The starting design is a 79-residue minibinder set against a B12-binding domain-containing protein. Its last strand pairs with a strand of the target, while side chains from its sheet rest on the helices to either side. Every structure and binding effect described here is computed, not measured.

Target: MKVVEKVREVNADIVAMSALLTTTMVHQKDVIEALEDIGIRSTVKVMVGGAPVTKEWVKQIGADGYSEDAIGAIKVAKQLLGQ

Starting binder: GPAMRQVSPDVLEVEPPNITAELEELEDGYRATITFEADGFSYVVILTTPKDAKPTVTKDGNKVIFSGEGEGVLIIKRN

Modelled complex:
Amino acid sequence: MKVVEKVREVNADIVAMSALLTTTMVHQKDVIEALEDIGIRSTVKVMVGGAPVTKEWVKQIGADGYSEDAIGAIKVAKQLLGQ
Amino acid sequence: GPAMRQVSPDVLEVEPPNITAELEELEDGYRATITFEADGFSYVVILTTPKDAKPTVTKDGNKVIFSGEGEGVLIIKRN
């Protein structure tokens, strides 16, 4: 999975994912599961967003937060990292 | 000013030095991967689009504009 490869390659602190459709929301869960499978889930904060995404979905898939767009994701990421 | 600005849902404007961008053709679409550093952070942007919405990348001096409809992932590392 290209996303997870890049997260590990750069030793990422944050991943923010956007979904346009309900069917693409499943990819957000797949990324989280892949991070768990390779043992790095606890080192990464995961933000999710997009029109179909609700706070209930955030909780269901075990994401760390919600963001509406890329600028919002950066703002929340800086807060999560304690600047 | 911020090194990255989202102009609209489909348009991302990036103005840091040392931008790298890759465009890959997939069996059912395209994937653009953009890597840059700004303000003490490293960023990787991955945009995946269907075949009929190929992403565009335009350079204007030190400014790079990415546009395309699809799913986006923003990967952030604090340096």

The binder's Gly72, Leu74 and Ile76 make backbone hydrogen bonds along the target strand running from Asp13 to Ser18. On one flank, binder Ile46 and Ile75 meet the target's first helix around Lys6. On the other, binder Met4, Phe41 and Tyr43 meet its last helix at Ile74 and Lys78. Each round changes the best design so far, called the template.

## Round 1: positions 4, 33 and 76

The changes are p.Met4Gly, p.Thr33Ile and p.Ile76Leu. Binder Met4 touches target Ile74, Thr33 grazes target Lys2 and Lys6, and Ile76 lies against target Ile14 and Ile74. If these changes were made, binding would probably be much the same, so the template stays.

Ile33 settles against both lysines, while Gly4 loses contact and Leu76 keeps only its backbone bonds. The gains and losses may cancel.

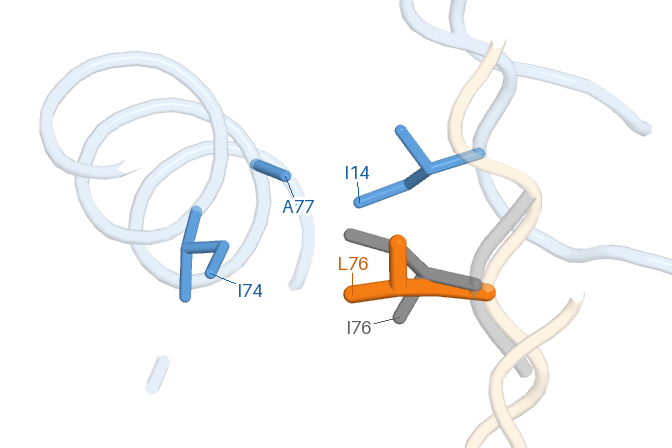
The p.Ile76Leu site, with the old side chain in gray, the new in orange, and target Ile14, Ile74 and Ala77 in blue. Here and below, any dashes link polar atoms that lie close in one sampled model; the discussion ignores those that don't recur across predictions.

## Round 2: positions 71 and 72

Here p.Glu71Asp comes with p.Gly72Ser. Binder Glu71 hydrogen-bonds to target Thr24 and His27, and Gly72 pairs with target Ser18. In silico, the variant's affinity improves over the template, and both changes carry forward.

Asp71 keeps the bond to target Thr24, adds one to the Leu20 backbone and rests on Ala19. Ser72 pairs as glycine did. The shorter acid plausibly fits better where the target strand ends.

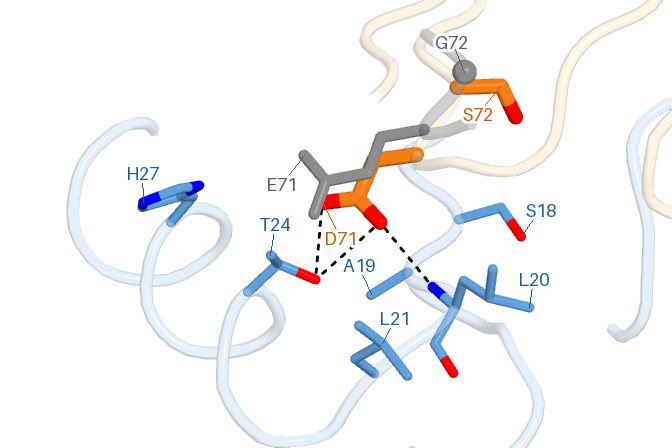
The p.Glu71Asp and p.Gly72Ser changes beside target Ser18, Ala19, Leu20, Thr24 and His27.

## Round 3: positions 41 and 74

Next come p.Phe41Lys and p.Leu74Glu. Binder Phe41 covers target Lys78, Leu81 and Gln83, while Leu74 pairs with target Ala16 and touches Ile74. In terms of predicted binding, the pair makes the binder inferior to the template, and it is dropped.

The binder sits differently, with Lys41 against target Asp13 and Glu74 making no lasting contact. Charged groups probably suit these largely nonpolar sites poorly.

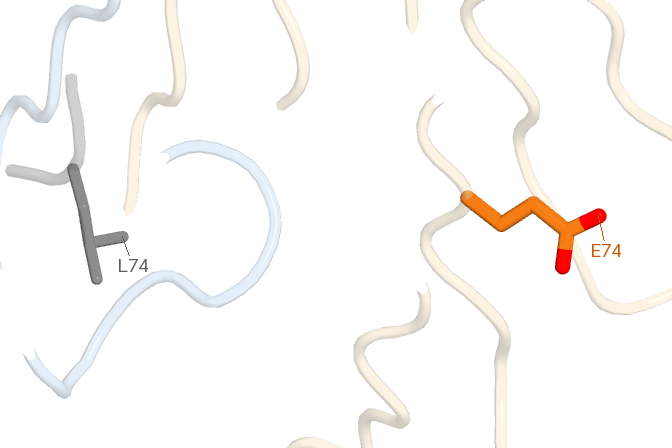
The p.Leu74Glu site, with the old binder overlaid on the new pose.

## Round 4: positions 41 and 69

This round combines p.Phe41Gln and p.Glu69Met. Binder Phe41 lies at the end of the target's last helix, and Glu69, in a loop, touches target Leu20. The prediction classes this mutant as strongly affinity-reducing, and the template stands.

No reliable pose emerges, so there are no new contacts to read. Losing the aromatic ring is a suspect shared with round 3, though neither round isolates it.

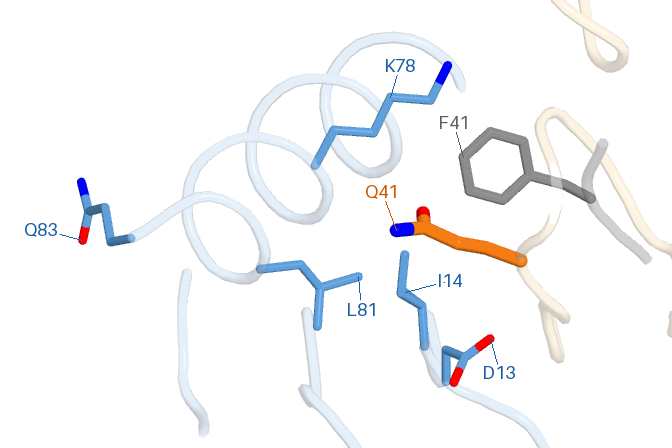
The p.Phe41Gln site with target Asp13, Ile14, Lys78, Leu81 and Gln83.

## Round 5: positions 12 and 72

The changes are p.Leu12Ala and p.Ser72Gly. Binder Leu12 has no regular partner on the target, and Ser72 pairs with target Ser18. The mutant is expected to bind about as the template does, and is not kept.

Ala12 stays clear of the target, and Gly72 preserves the backbone bond. Serine looks dispensable, which points to Asp71 as the source of round 2's gain.

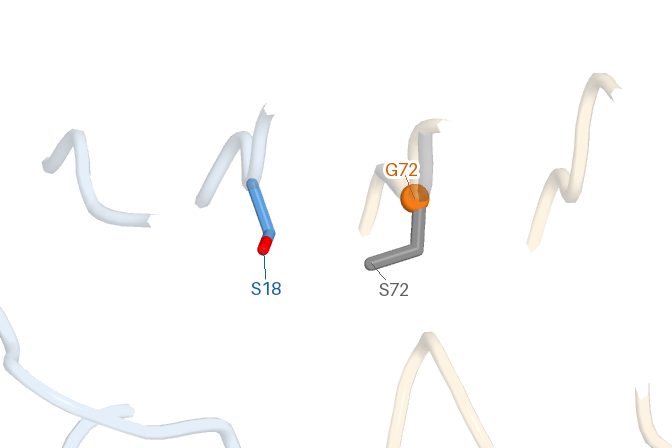
The p.Ser72Gly site opposite target Ser18.

## Round 6: positions 43 and 77

Now p.Tyr43Met joins p.Lys77Tyr. Binder Tyr43 touches target Ile74, while Lys77 bonds to the backbone of target Asn11 and forms a salt bridge with Asp13. With both changes, predicted binding is essentially untouched, as is the template.

Met43 still reaches target Ile74, and Tyr77 trades polar bonds for packing against target Val10 and Ala12. Binder Arg78 takes over the salt bridge, which may compensate.

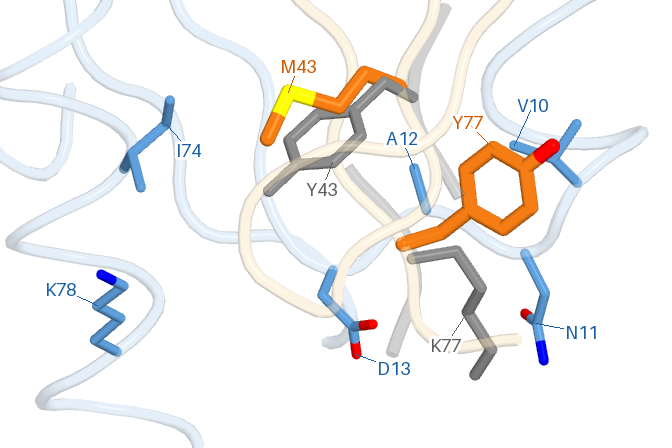
The p.Lys77Tyr and p.Tyr43Met changes with target Val10 to Asp13, Ile74 and Lys78.

## Round 7: positions 4 and 70

This variant carries p.Met4Ile and p.Gly70Ala. Binder Met4 leans on target Ile74, and the loop residue Gly70 brushes target Leu20. Computed affinity is on par with the template, which stays.

Both replacements keep those contacts, although binder Tyr43 leaves target Ile74. Isoleucine seems an adequate nonpolar substitute for methionine here.

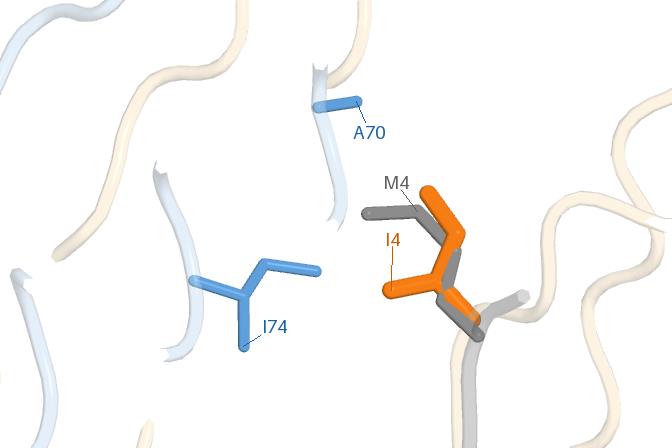
The p.Met4Ile site beside target Ala70 and Ile74.

## Round 8: positions 24, 31 and 76

The changes are p.Glu24Ile, p.Arg31Glu and p.Ile76Tyr. Binder Glu24 forms a salt bridge with target Lys2, Arg31 holds a like charge near that lysine, and Ile76 pairs with target Asp13 and Ile14. Together they leave the binder inferior to the template in modelled binding, and are set aside.

Glu31 gains the salt bridge that position 24 loses. Tyr76 keeps the backbone bonds and touches target Ile14. These contacts do not readily explain the decline.

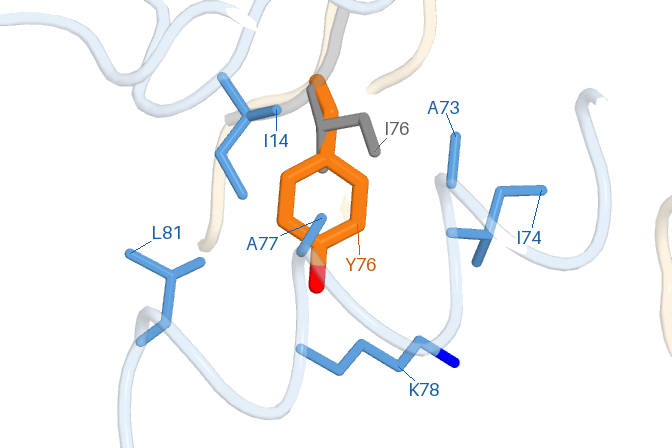
The p.Ile76Tyr site among target Ile14, Ile74, Ala77 and Leu81.

## Round 9: positions 39 and 71

Two acids are replaced, through p.Asp39Phe and p.Asp71Val. Binder Asp39, in a loop, forms a salt bridge with target Lys78, and Asp71 hydrogen-bonds to target Leu20 and Thr24. This mutant is predicted to be strongly affinity-reducing, so the template remains.

The pose shifts, leaving Phe39 against target Lys78 and Val71 against target Leu20. Neither side chain can make the polar bonds that presumably help position the binder.

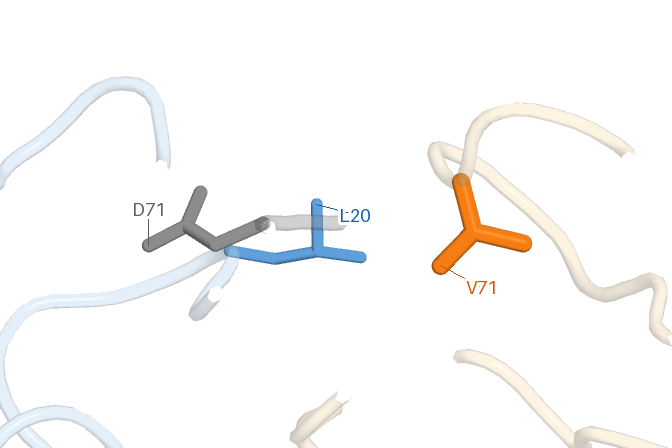
The p.Asp71Val site near target Leu20, with the old binder overlaid on the new pose.

## Round 10: positions 75 and 78

Both p.Ile75Phe and p.Arg78Lys fall on the pairing strand. Binder Ile75 touches target Lys6 and Val7, while Arg78 bonds to target Asp13 and Leu81. The mutant is expected to bind much as the template does, and is not adopted.

Phe75 additionally reaches target Val3, Ala12 and Val15, but Lys78 lets go of Leu81, and several other contacts with the first helix lapse. The wider packing may simply offset those losses.

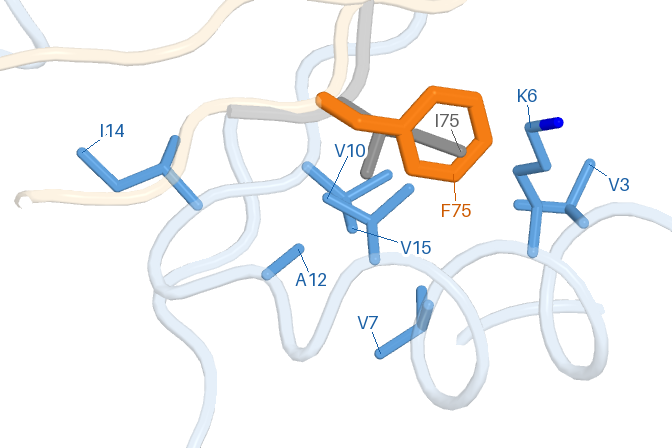
The p.Ile75Phe site among target Val3, Lys6, Val7, Ala12 and Val15.

## Round 11: positions 46 and 74

Two rings arrive with p.Ile46Phe and p.Leu74Phe. Binder Ile46 rests on target Val3 and Lys6, and Leu74 on target Ile74. With these changes, binding is predicted to improve, and the variant becomes the template.

Phe46 extends to target Lys2, and Phe74 adds target Ala70 while keeping its backbone bond. Broader nonpolar coverage is a likely reason, but this round cannot divide the credit.

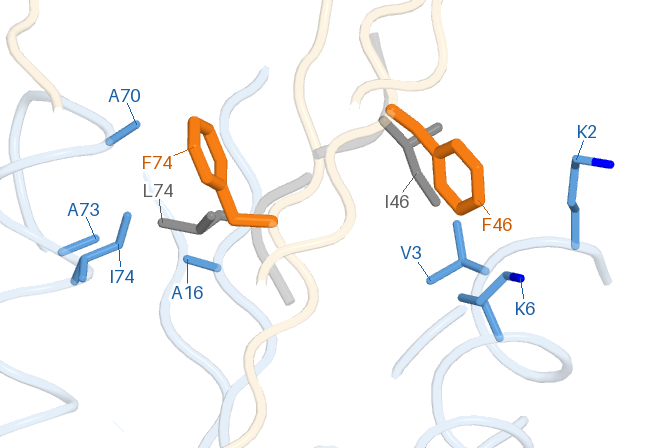
The p.Leu74Phe and p.Ile46Phe changes with target Lys2, Val3, Lys6, Ala70 and Ile74.

## Round 12: positions 46 and 71

Next are p.Phe46Tyr and p.Asp71Leu. Binder Phe46 spans target Lys2, Val3 and Lys6, while Asp71 bonds to target Leu20 and Thr24. In silico, affinity declines relative to the template, and neither change is kept.

Tyr46 touches the same residues as before, whereas Leu71 retains only its contact with target Ala19. The missing hydrogen bonds are the likelier cause.

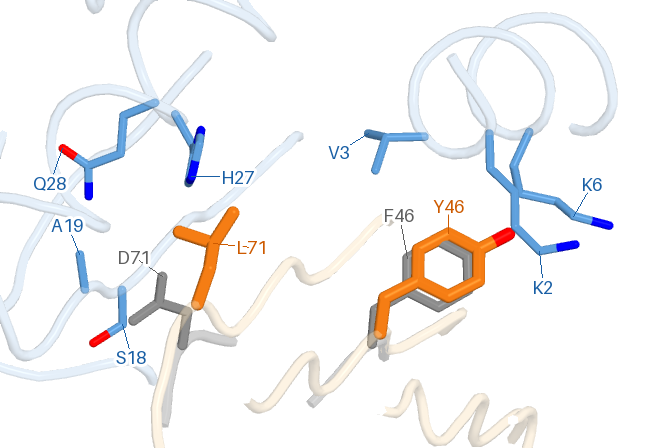
The p.Asp71Leu and p.Phe46Tyr changes with target Lys2, Val3, Lys6, Ala19 and His27.

## Round 13: positions 16, 70 and 74

This round brings p.Pro16Ser, p.Gly70Ala and p.Phe74Leu. In the binder's loops, Pro16 makes no lasting contact and Gly70 skims target Leu20. Binder Phe74 touches target Ala70 and Ile74. In predicted binding, the trio makes the binder far superior to the template, and all three carry forward.

Leu74 now sits against target Ala70 and Ala73. Binder Met4 regains target Ile74, and Asp39 forms its salt bridge with target Lys78, while the two new loop residues add no contacts. Leucine may seat better, or the loops may adjust the fold, but no change is isolated.

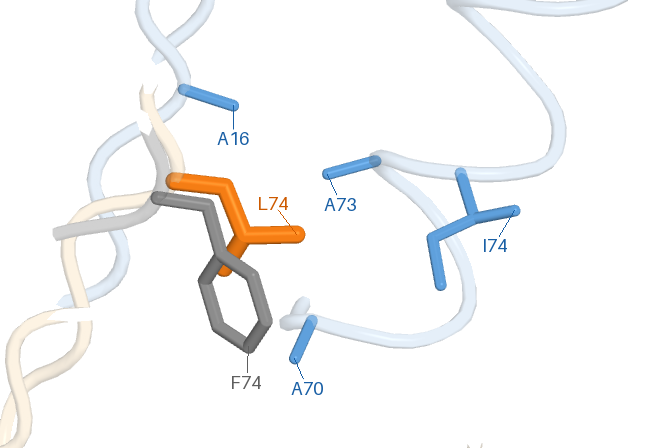
The p.Phe74Leu site among target Ala16, Ala70, Ala73 and Ile74.

## Round 14: positions 31, 39 and 71

The changes are p.Arg31Glu, p.Asp39Asn and p.Asp71Met. Binder Arg31 lies against target Lys2, Asp39 pairs its charge with target Lys78, and Asp71 bonds to target Leu20 and Thr24. The computed verdict is strongly affinity-reducing, and the template holds.

Glu31 gains a salt bridge with target Lys2, but Asn39 disengages and Met71 merely rests on target His27. Losing both aspartates apparently outweighs the better charge match.

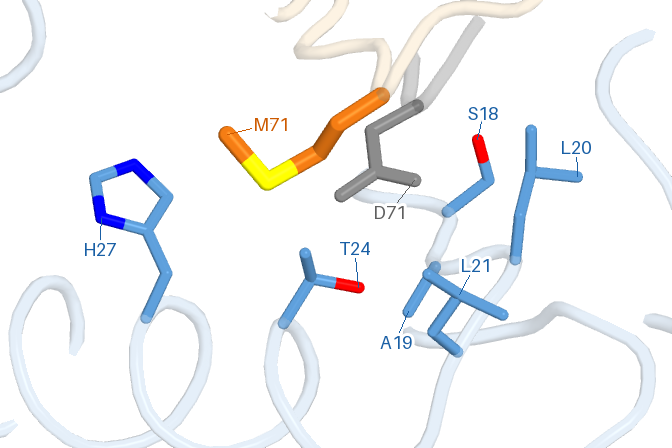
The p.Asp71Met site near target Ala19, Leu20, Thr24 and His27.

## Round 15: positions 4 and 12

Here p.Met4Phe accompanies p.Leu12Ala. Binder Met4 lies on target Ile71 and Ile74, and Leu12 just reaches that same Ile71. The mutant is expected to bind less avidly than the template, and is dropped.

Phe4 touches target Ala70 instead, Ala12 loses touch, and binder Leu74 and Ile76 give up some packing on the last helix. Since alanine at 12 and smaller residues at 4 were tolerated on earlier templates, the bulky ring is the likelier problem.

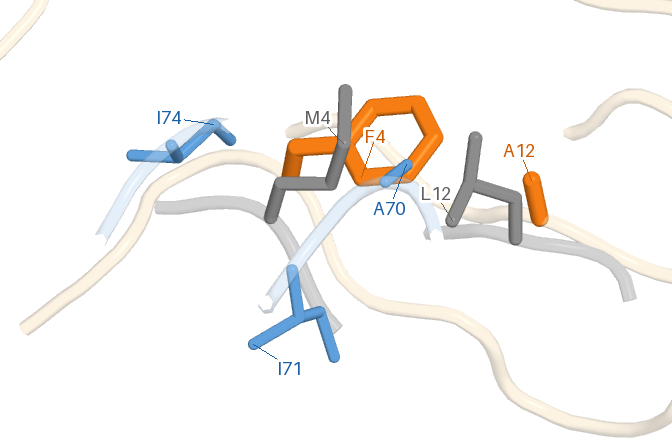
The p.Met4Phe and p.Leu12Ala changes beside target Ala70, Ile71 and Ile74.

## Round 16: positions 70 and 77

The binder receives p.Ala70Ser and p.Lys77Arg. Its Ala70 grazes target Leu20, and its Lys77 bonds to target Asn11 and Asp13. If these changes were made, predicted binding would hardly move, so the template stays.

Ser70 remains peripheral. Arg77 keeps the hydrogen bond to target Asn11 without the Asp13 salt bridge, suggesting that this bridge contributes little.

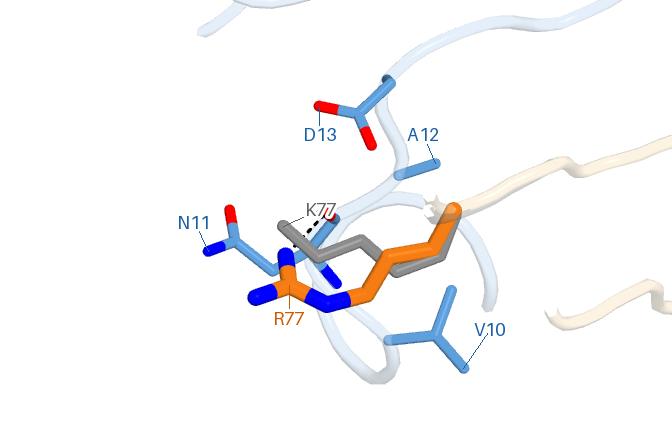
The p.Lys77Arg site beside target Val10, Asn11, Ala12 and Asp13.

## Round 17: positions 46 and 77

This variant combines p.Phe46Val and p.Lys77Tyr. Binder Phe46 covers target Lys2, Val3 and Lys6, and Lys77 engages target Asn11 and Asp13. In silico, affinity falls below that of the template, which is retained.

Val46 no longer holds the first helix, and binder Arg31 and Val44 lose their packing there too. Tyr77 meets target Val10 and Ala12, as in the neutral round 6, so the smaller residue at 46 is probably responsible.

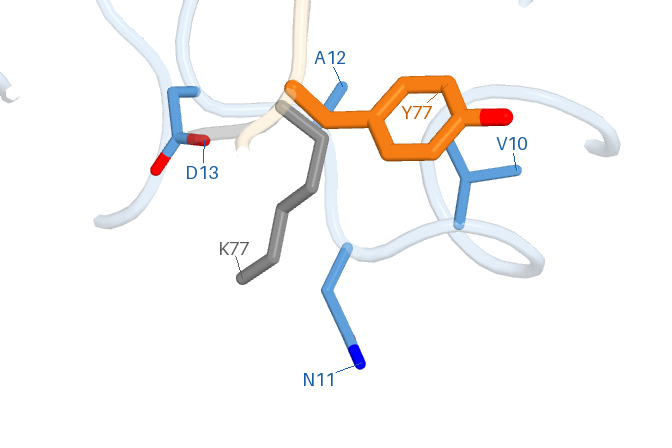
The p.Lys77Tyr site beside target Val10, Asn11, Ala12 and Asp13.

## What this target wants

The best design is the template from round 13, predicted to bind far better than the start. It carries p.Pro16Ser, p.Ile46Phe, p.Gly70Ala, p.Glu71Asp and p.Gly72Ser.

Final binder: GPAMRQVSPDVLEVESPNITAELEELEDGYRATITFEADGFSYVVFLTTPKDAKPTVTKDGNKVIFSGEADSVLIIKRN

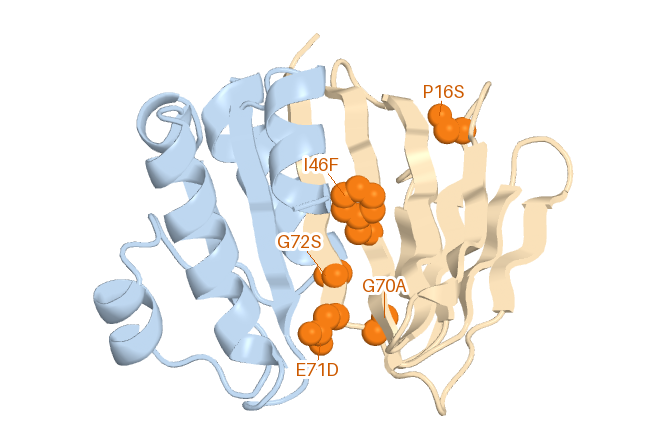
The whole final complex, with the target in pale blue, the binder in pale orange and side chains that differ from the start as orange spheres.

The predictions favor a paired strand, held by backbone bonds from binder positions 72, 74 and 76, with nonpolar side chains on both flanks. Toward the target's first helix, that means binder Phe46, Val73 and isoleucine or phenylalanine at 75. Toward the last helix, it means binder Phe41, Leu74, Ile76 and a moderate-sized residue such as Met4. They also favor two binder aspartates: Asp71, hydrogen-bonded to target Leu20 and Thr24, and Asp39, facing target Lys78. Binder positions 43, 70, 72 and 77 appear more forgiving.

Because the changes came in groups, the warnings are inferences. The predictions argue against nonpolar residues at 71, removing the acid at 39, polar or charged replacements at 41, and a charge at 74. Size seems to matter site by site: they favor a phenyl ring over valine at 46, but aliphatic side chains over rings at 4, 74 and 76.